The target is a bacterial transcriptional activator domain-containing protein from Streptomyces.

Target sequence: MLISDGRGRLRVLVMLALNRSGRQADALAVYLRLAARLTHETGNHAYEQLVSLLLSVRDCHHRLGTPDDFTTYVTDLRAAQKRKRNLMRLMEEHGL

Starting minibinder: SAEELIDEALEYISEGRLEEAAEVILRIYKILKKTKPNPAEAMVDFLEIAEDFAFKVEEAGGDKKKIKKAAKEAKKKMLKVVNN

Computed backbone of the complex, before any changes:
């Protein structure tokens, strides 16, 4: 597991329940706030969590029919975080 | 009420019933959507408190006094998120 044991499980269960209820916009809003908080962290663990979250954001946008919004979001995030070279590399590795 | 839902969520977490806790937290989120200017921010604050409590329950190893103390602290913080 790439995420700290025990701390992510409740969060994952809540987000899965939001997705299952067809509330992709609610899930997206919560994911975006979590991502915003992770951008204030440094270190490979935080970067891995952020990348995982960005993949979930992409999936939400795909299901909502708003892929251009995801492209804009990632472009802006890359510009704001470009000095975090390990994050940029990890994002590129996952097709972000 | 929000307080009753918070009590219920903390009870499920203390029992390791995380799927039931997650469903209660969704009901809390519905309240936040109606009452908070930024419900997603409030939900993230709430989830951080809930996950910290879950970690403390695991650390307590069944010590009911430690779990009770942690629940009281978590409830206080959760009420601030909901009421502010």
């Amino acid at each position: 597991m790439l995420i700290s044991d025990g701390r992510g499980r409740l969060r994952v269960l809540v987000m899965l329940a939001l997705n299952r209820s067809g509330r992709q916009a609610d899930a997206l809003a919560v994911y975006l706030r979590l991502a915003a908080r992770l951008t204030h962290e440094t270190g490979n663990h935080a970067y891995e969590q952020l990348v995982s979250l960005l993949l979930s954001v992409r999936d939400c946008h795909h299901r909502l029919g708003t892929p251009d919004d995801f492209t804009t979001y990632v472009t802006d995030l890359r510009a704001a975080q470009k000095r975090k070279r390990n994050l940029m590399r990890l994002m590129e590795e996952h097709g972000l | 009420s929000a307080e009753e839902l918070i009590d219920e969520a903390l009870e499920y977490i203390s029992e390791g019933r995380l799927e039931e806790a997650a469903e209660v937290i969704l009901r809390i989120y519905k309240i936040l959507k109606k009452t908070k200017p930024n419900p997603a921010e409030a939900m993230v604050d709430f989830l951080e408190i809930a996950e910290d409590f879950a970690f403390k329950v695991e650390e307590a190893g069944g010590d009911k006094k430690k779990i009770k103390k942690a629940a009281k602290e978590a409830k206080k913080k959760m009420l601030k998120v909901v009421n502010n």

Every structure and outcome here is a computed prediction, with nothing measured in a lab.

## Three hydrophobic changes

Problem: The starting binder is our first template, the design to beat. How does a variant with E19->L, I25->W and A40->L compare?

Solution: It is predicted to bind more weakly, with no reliable placement on the target. In the template, E19 and I25 on helix 2 cover target L10, L13 and V14, while A40 on helix 3 meets target A29 and V30. The added bulk may not fit.

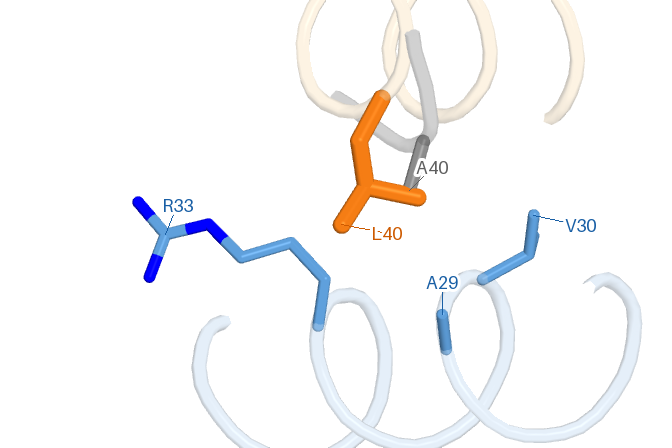
A40->L near target A29, V30 and R33, with the old side chain gray, the new one orange and target residues blue. Each close-up shows one of several predicted models, with close polar atoms joined by dashes; the text counts only contacts that most of the models share.

## Removing a hydroxyl

Problem: Does Y29->F on helix 2 alter the binder's hold?

Solution: Yes, it is predicted to hold on better, and F29 joins the template. Both rings lie against target L18, D26 and V30, so these contacts don't explain the gain. Perhaps this largely greasy patch prefers a ring without a polar hydroxyl.

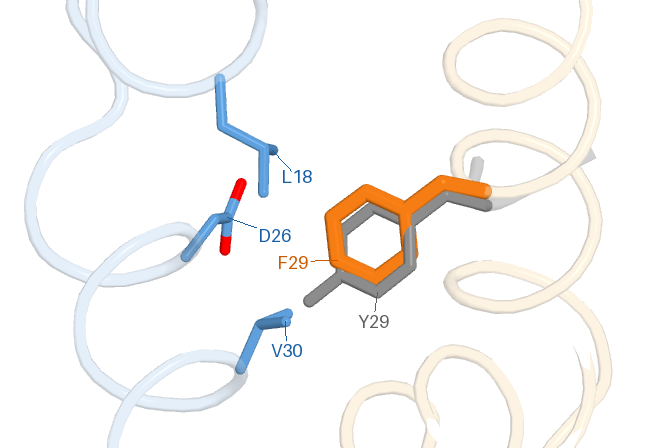
Y29->F beside target L18, D26 and V30.

## Changes at 28, 40 and 51

Problem: What is the outcome of I28->L, A40->R and E51->D?

Solution: Predicted binding is greatly impaired, and the pose is uncertain. Binder I28 has no consistent target contact to lose. Arginine may crowd the site of A40, while aspartate may fall short of target R11, whose backbone and charged side chain E51 reaches from helix 3.

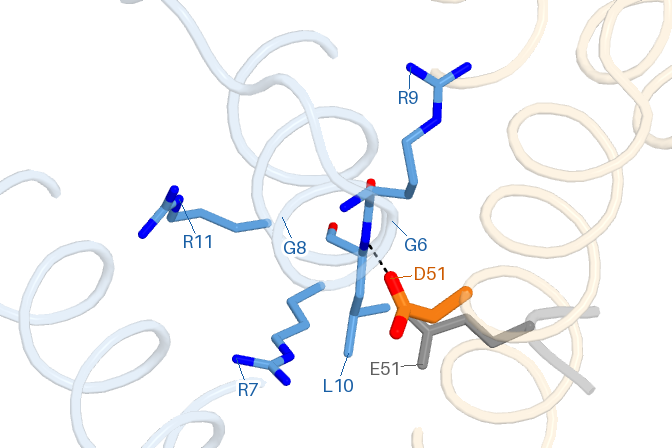
E51->D beside target residues G6 through R11.

## Leucine at 51

Problem: What is the verdict on E51->L alone?

Solution: Very unfavorable: predicted binding drops sharply, and no dependable pose emerges. Leucine can form neither glutamate's salt bridge with target R11 nor its hydrogen bond to that residue's backbone, suggesting that this site needs a polar partner.

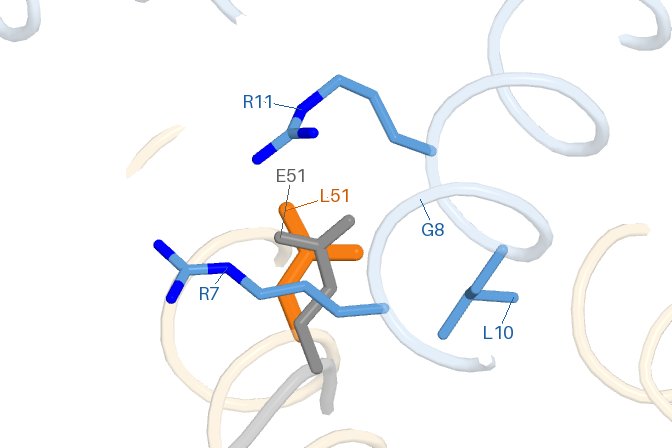
E51->L near target R7, G8, L10 and R11.

## A more acidic binder

Problem: How does a variant with L18->E, K33->A and E51->D compare with the template?

Solution: It is predicted to bind far more weakly and cannot be placed with confidence. The changes remove the leucine resting on target R9 and the lysine paired with target D26, besides shortening binder E51. Any of these could contribute.

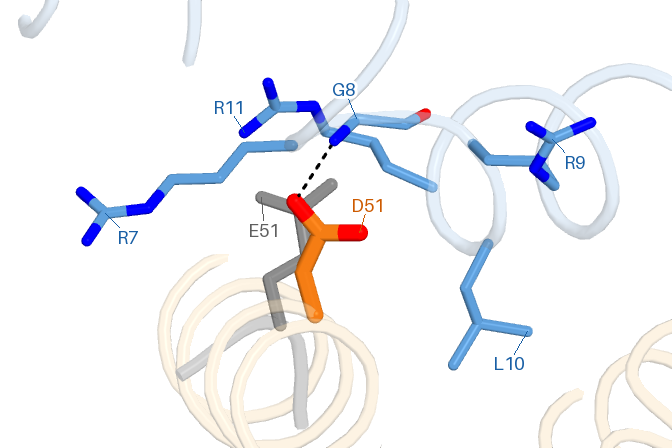
E51->D alongside target residues R7 through R11.

## A charge in the loop

Problem: Does N38->D, in the loop between binder helices 2 and 3, alter the hold?

Solution: Yes, the modelled hold improves, and D38 enters the template. Asparagine has no lasting target contact, whereas the similarly sized aspartate forms a salt bridge with target R33. Binder A40 also settles against that arginine. The new charge pair is the likely benefit.

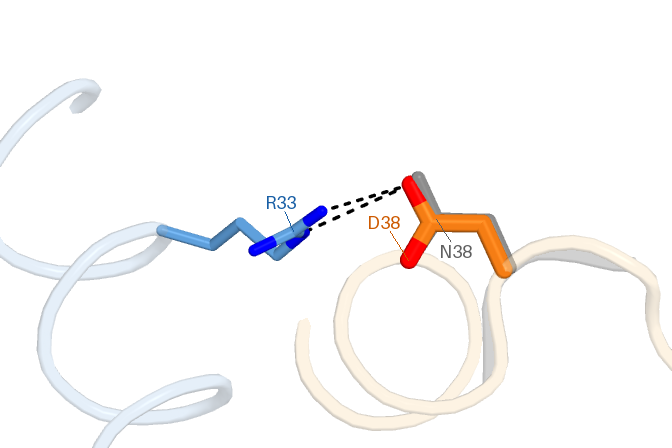
N38->D next to target R33.

## Changes at 33, 38 and 58

Problem: What comes of K33->R, D38->E and E58->L?

Solution: Predicted binding is impaired. The new arginine keeps the salt bridge to target D26, and L58 still touches target G6, but E38 loses the bridge to target R33. The longer acid may fit poorly, although binder F29 also shifts and E51 loses its bridge to target R11.

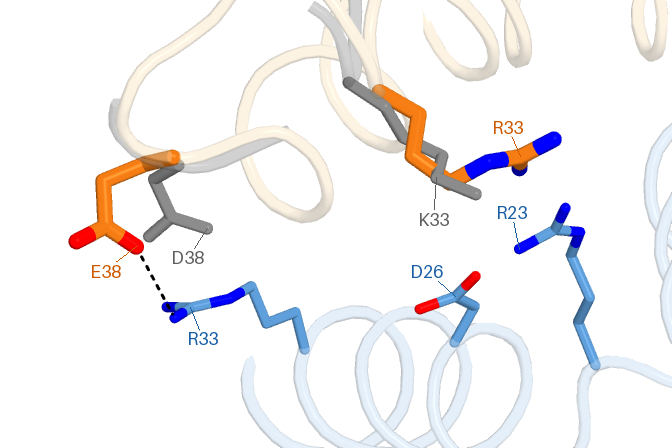
K33->R and D38->E with target R23, D26 and R33.

## Valine at 19

Problem: How should we judge E19->V on helix 2?

Solution: Unfavorable: predicted binding goes down. Either side chain rests on target L13, and the only loss is elsewhere, between binder A40 and target R33. The local contacts offer no clear explanation.

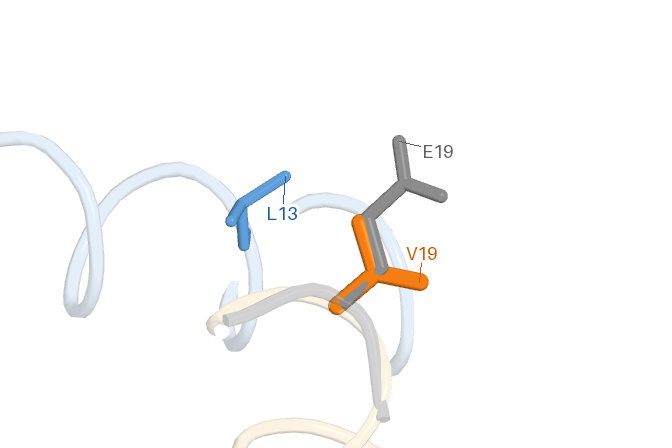
E19->V beside target L13.

## Reversing the charge at 30

Problem: How does the K30->D variant, on helix 2, compare with the template?

Solution: It is predicted to bind about as well, and the template keeps K30. Aspartate turns a like-charge encounter with target R23 into a salt bridge. However, packing shifts, with binder F29 and A40 leaving target V30 as V44 meets it, which may offset the benefit.

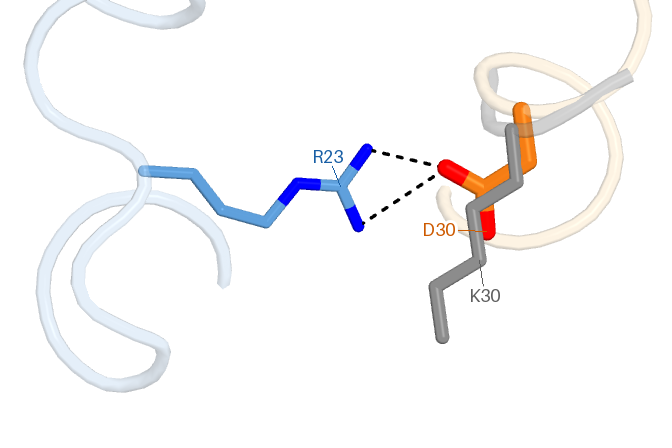
K30->D next to target R23.

## A serine and two isoleucines

Problem: If we swap in E19->S, A40->I and E51->I, is the hold any different?

Solution: Yes, the predicted hold is much weaker. Binder S19 only grazes target L13, and I40 keeps target A29 and V30 but loses R33. Binder I51 lies against target R7 and R11 without glutamate's polar bonds. The variant cannot separate these costs.

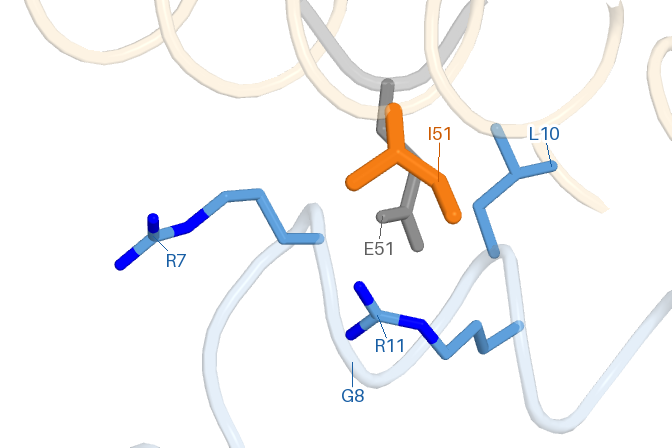
E51->I among target R7, G8, L10 and R11.

## Changes at 33, 44 and 51

Problem: What is the outcome of K33->A, V44->I and E51->D?

Solution: Computed binding is severely impaired. Binder A33 gives up the salt bridge to target D26, and I44 trades target R37 for V30. Binder D51 hydrogen-bonds to the backbone of target G8 and lets go of R11, suggesting that charge cannot substitute for reach, though this change is not isolated.

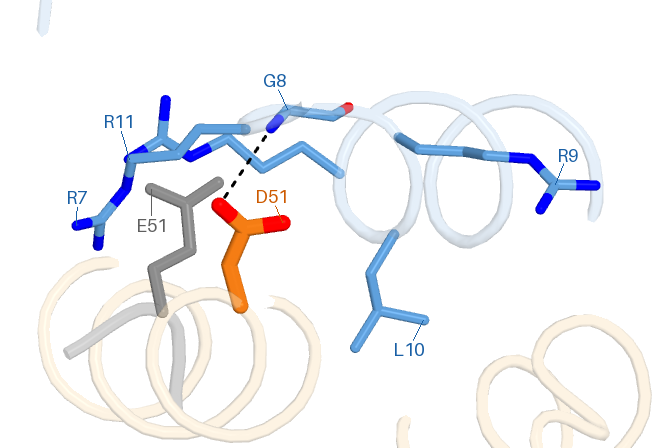
E51->D near target residues R7 through R11.

## Leucine at 55

Problem: What verdict does F55->L on helix 3 earn?

Solution: Neutral: predicted binding is about flat, and F55 stays. Leucine loses the ring's contact with target R7, which therefore seems dispensable. Binder E51 also loses its hydrogen bond to the backbone of target R11 at no evident cost.

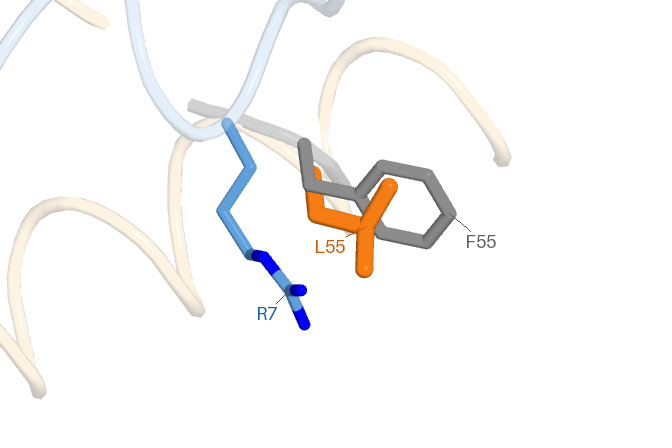
F55->L beside target R7.

## Isoleucine at 51

Problem: How does E51->I on its own compare with the template?

Solution: It is predicted to bind far more weakly. Isoleucine touches target R7 and R11 but forfeits both the salt bridge and the backbone hydrogen bond. As with leucine, a greasy side chain apparently cannot replace the carboxylate.

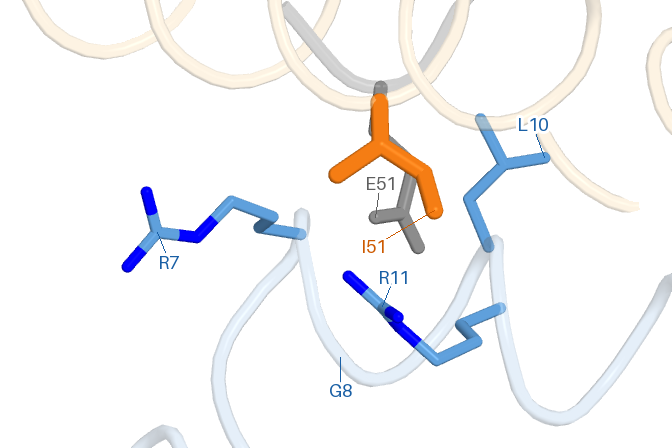
E51->I with target R7, G8, L10 and R11.

## Tyrosine at 29

Problem: Does the reverse change F29->Y affect the current template's hold?

Solution: Yes, it loses much of its predicted hold. Tyrosine keeps target D26 and V30 but leaves target L18. It does reach that leucine in the starting design, so the cost of burying a hydroxyl may better explain why phenylalanine wins both comparisons.

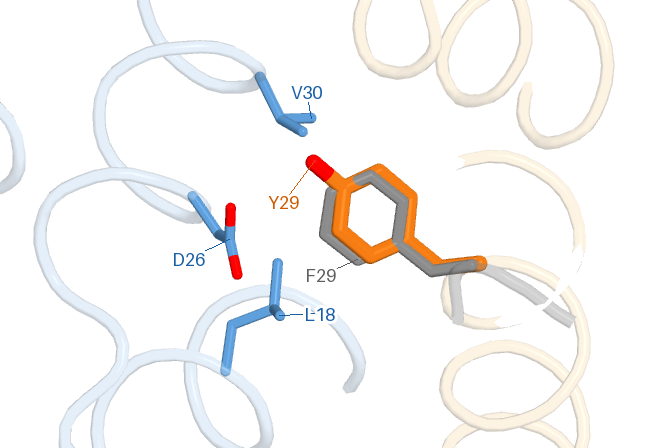
F29->Y near target L18, D26 and V30.

## A serine and two lysines

Problem: What results from L26->S, D38->K and E51->K?

Solution: Predicted binding is heavily impaired, with no trustworthy pose. Serine removes the hydrophobic side chain covering target A17 and L18. The lysines replace acids paired with target R33 and R11, probably turning attraction into repulsion.

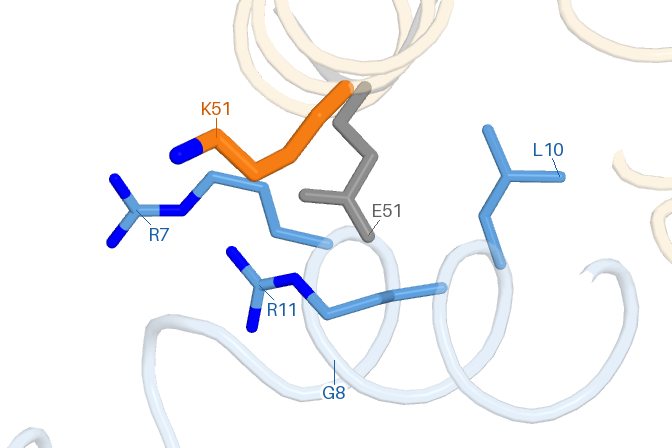
E51->K near target R7, G8, L10 and R11.

## Glycine in helix 3

Problem: What is the verdict on E41->G?

Solution: Unfavorable: expected binding falls. Glutamate forms salt bridges with target R33 and R37, while glycine offers only a backbone hydrogen bond to R37. The lost charge probably matters, and glycine may also loosen the helix.

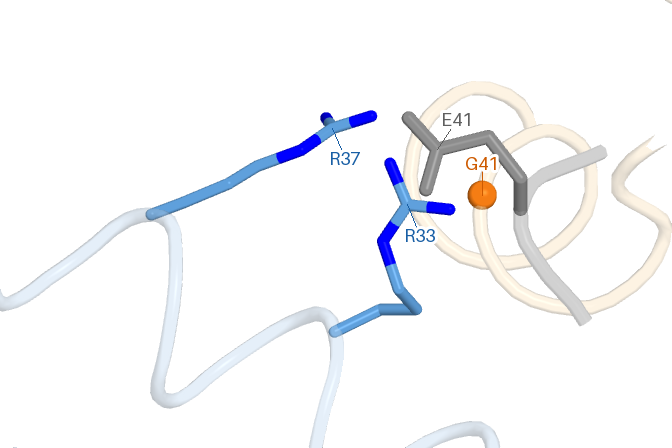
E41->G with target R33 and R37.

## Proline at 40

Problem: How does the A40->P variant compare with the template?

Solution: It is predicted to bind more weakly. Alanine fits against target A29, V30 and R33, but proline keeps only A29. Binder F29 also leaves its usual patch for target V14, hinting that the rigid proline alters how the helices sit.

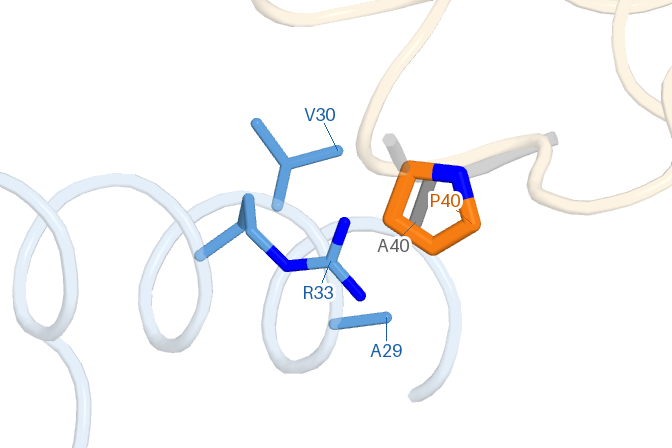
A40->P beside target A29, V30 and R33.

## Arginine at 18

Problem: Does L18->R on binder helix 2 make a difference to the hold?

Solution: Yes, the modelled hold weakens. Both side chains lean on target R9, but arginine puts one positive charge beside another. Repulsion is the likely cost.

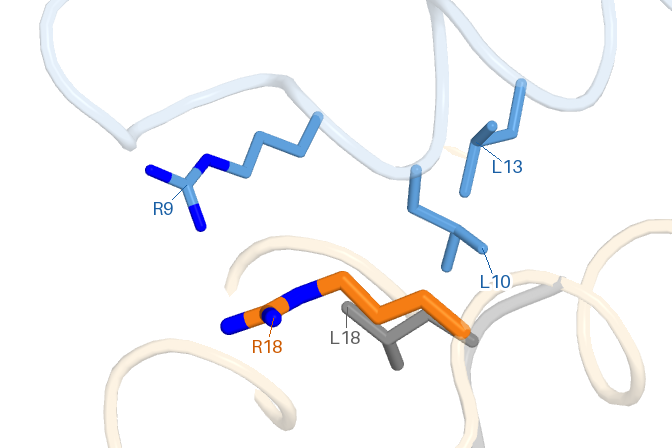
Binder L18->R near target R9, L10 and L13.

## Three changes along helix 2

Problem: What is the outcome of combining E19->V, L26->V and K30->D?

Solution: Predicted binding improves, and all three enter the template. Binder V19 stays on target L13, V26 keeps target L18 but releases A17, and D30 pairs with target R23. Binder E51 adds a hydrogen bond to the backbone of target L10, while E41 loses its bridge to target R33. Alone, E19->V is unfavorable and K30->D neutral, and L26->V is untested, so the credit belongs to the combination.

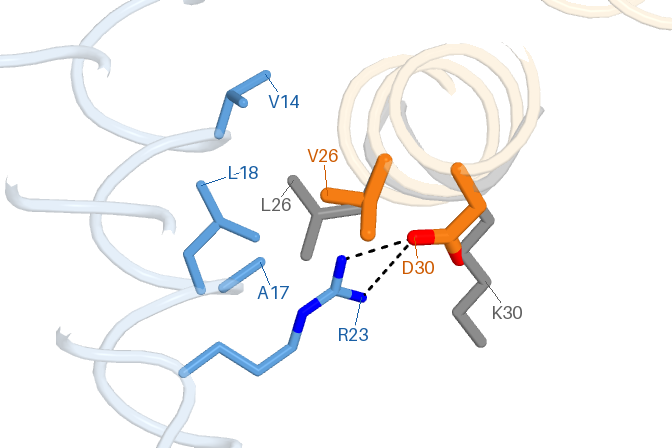
L26->V and K30->D with target V14, A17, L18 and R23.

## What this target wants

The best design carries E19->V, L26->V, Y29->F, K30->D and N38->D. It is predicted to bind far better than the start, with a confidently modelled interface.

Final sequence: SAEELIDEALEYISEGRLVEAAEVIVRIFDILKKTKPDPAEAMVDFLEIAEDFAFKVEEAGGDKKKIKKAAKEAKKKMLKVVNN

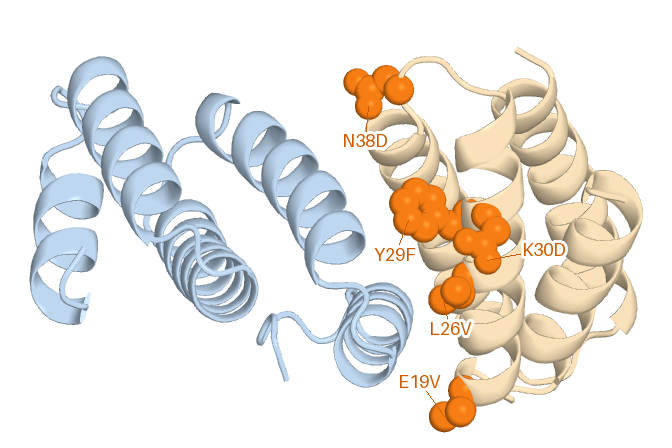
The final complex, with the target pale blue, the binder pale orange and side chains that differ from the start as orange spheres.

The predictions favor a hydrophobic strip bordered by acids. Binder I13, A22, I25, V26, F29, M43, V44 and L47 cover target L10, L13, V14, L18, V30 and L34. On the binder, phenylalanine is preferred to tyrosine at 29, and small alanine suits 40.

The clearest preference is for glutamate at binder position 51, since every variant replacing it fares far worse. In the final model it hydrogen-bonds to the backbone of target L10 and R11 without the earlier salt bridge, suggesting that its reach and polar tip matter more than any single bond. Other binder charges find complementary partners: D38 with target R33, E41, D45 and E48 with target R37, D30 with target R23, and K33 with target D26.

The predictions argue against hydrophobic residues at 51, proline at 40, glycine at 41, and new positive charges facing the target's arginines. They also favor judging changes in context, because an added salt bridge can bring no gain, and a change that hurts alone can be part of a better combination.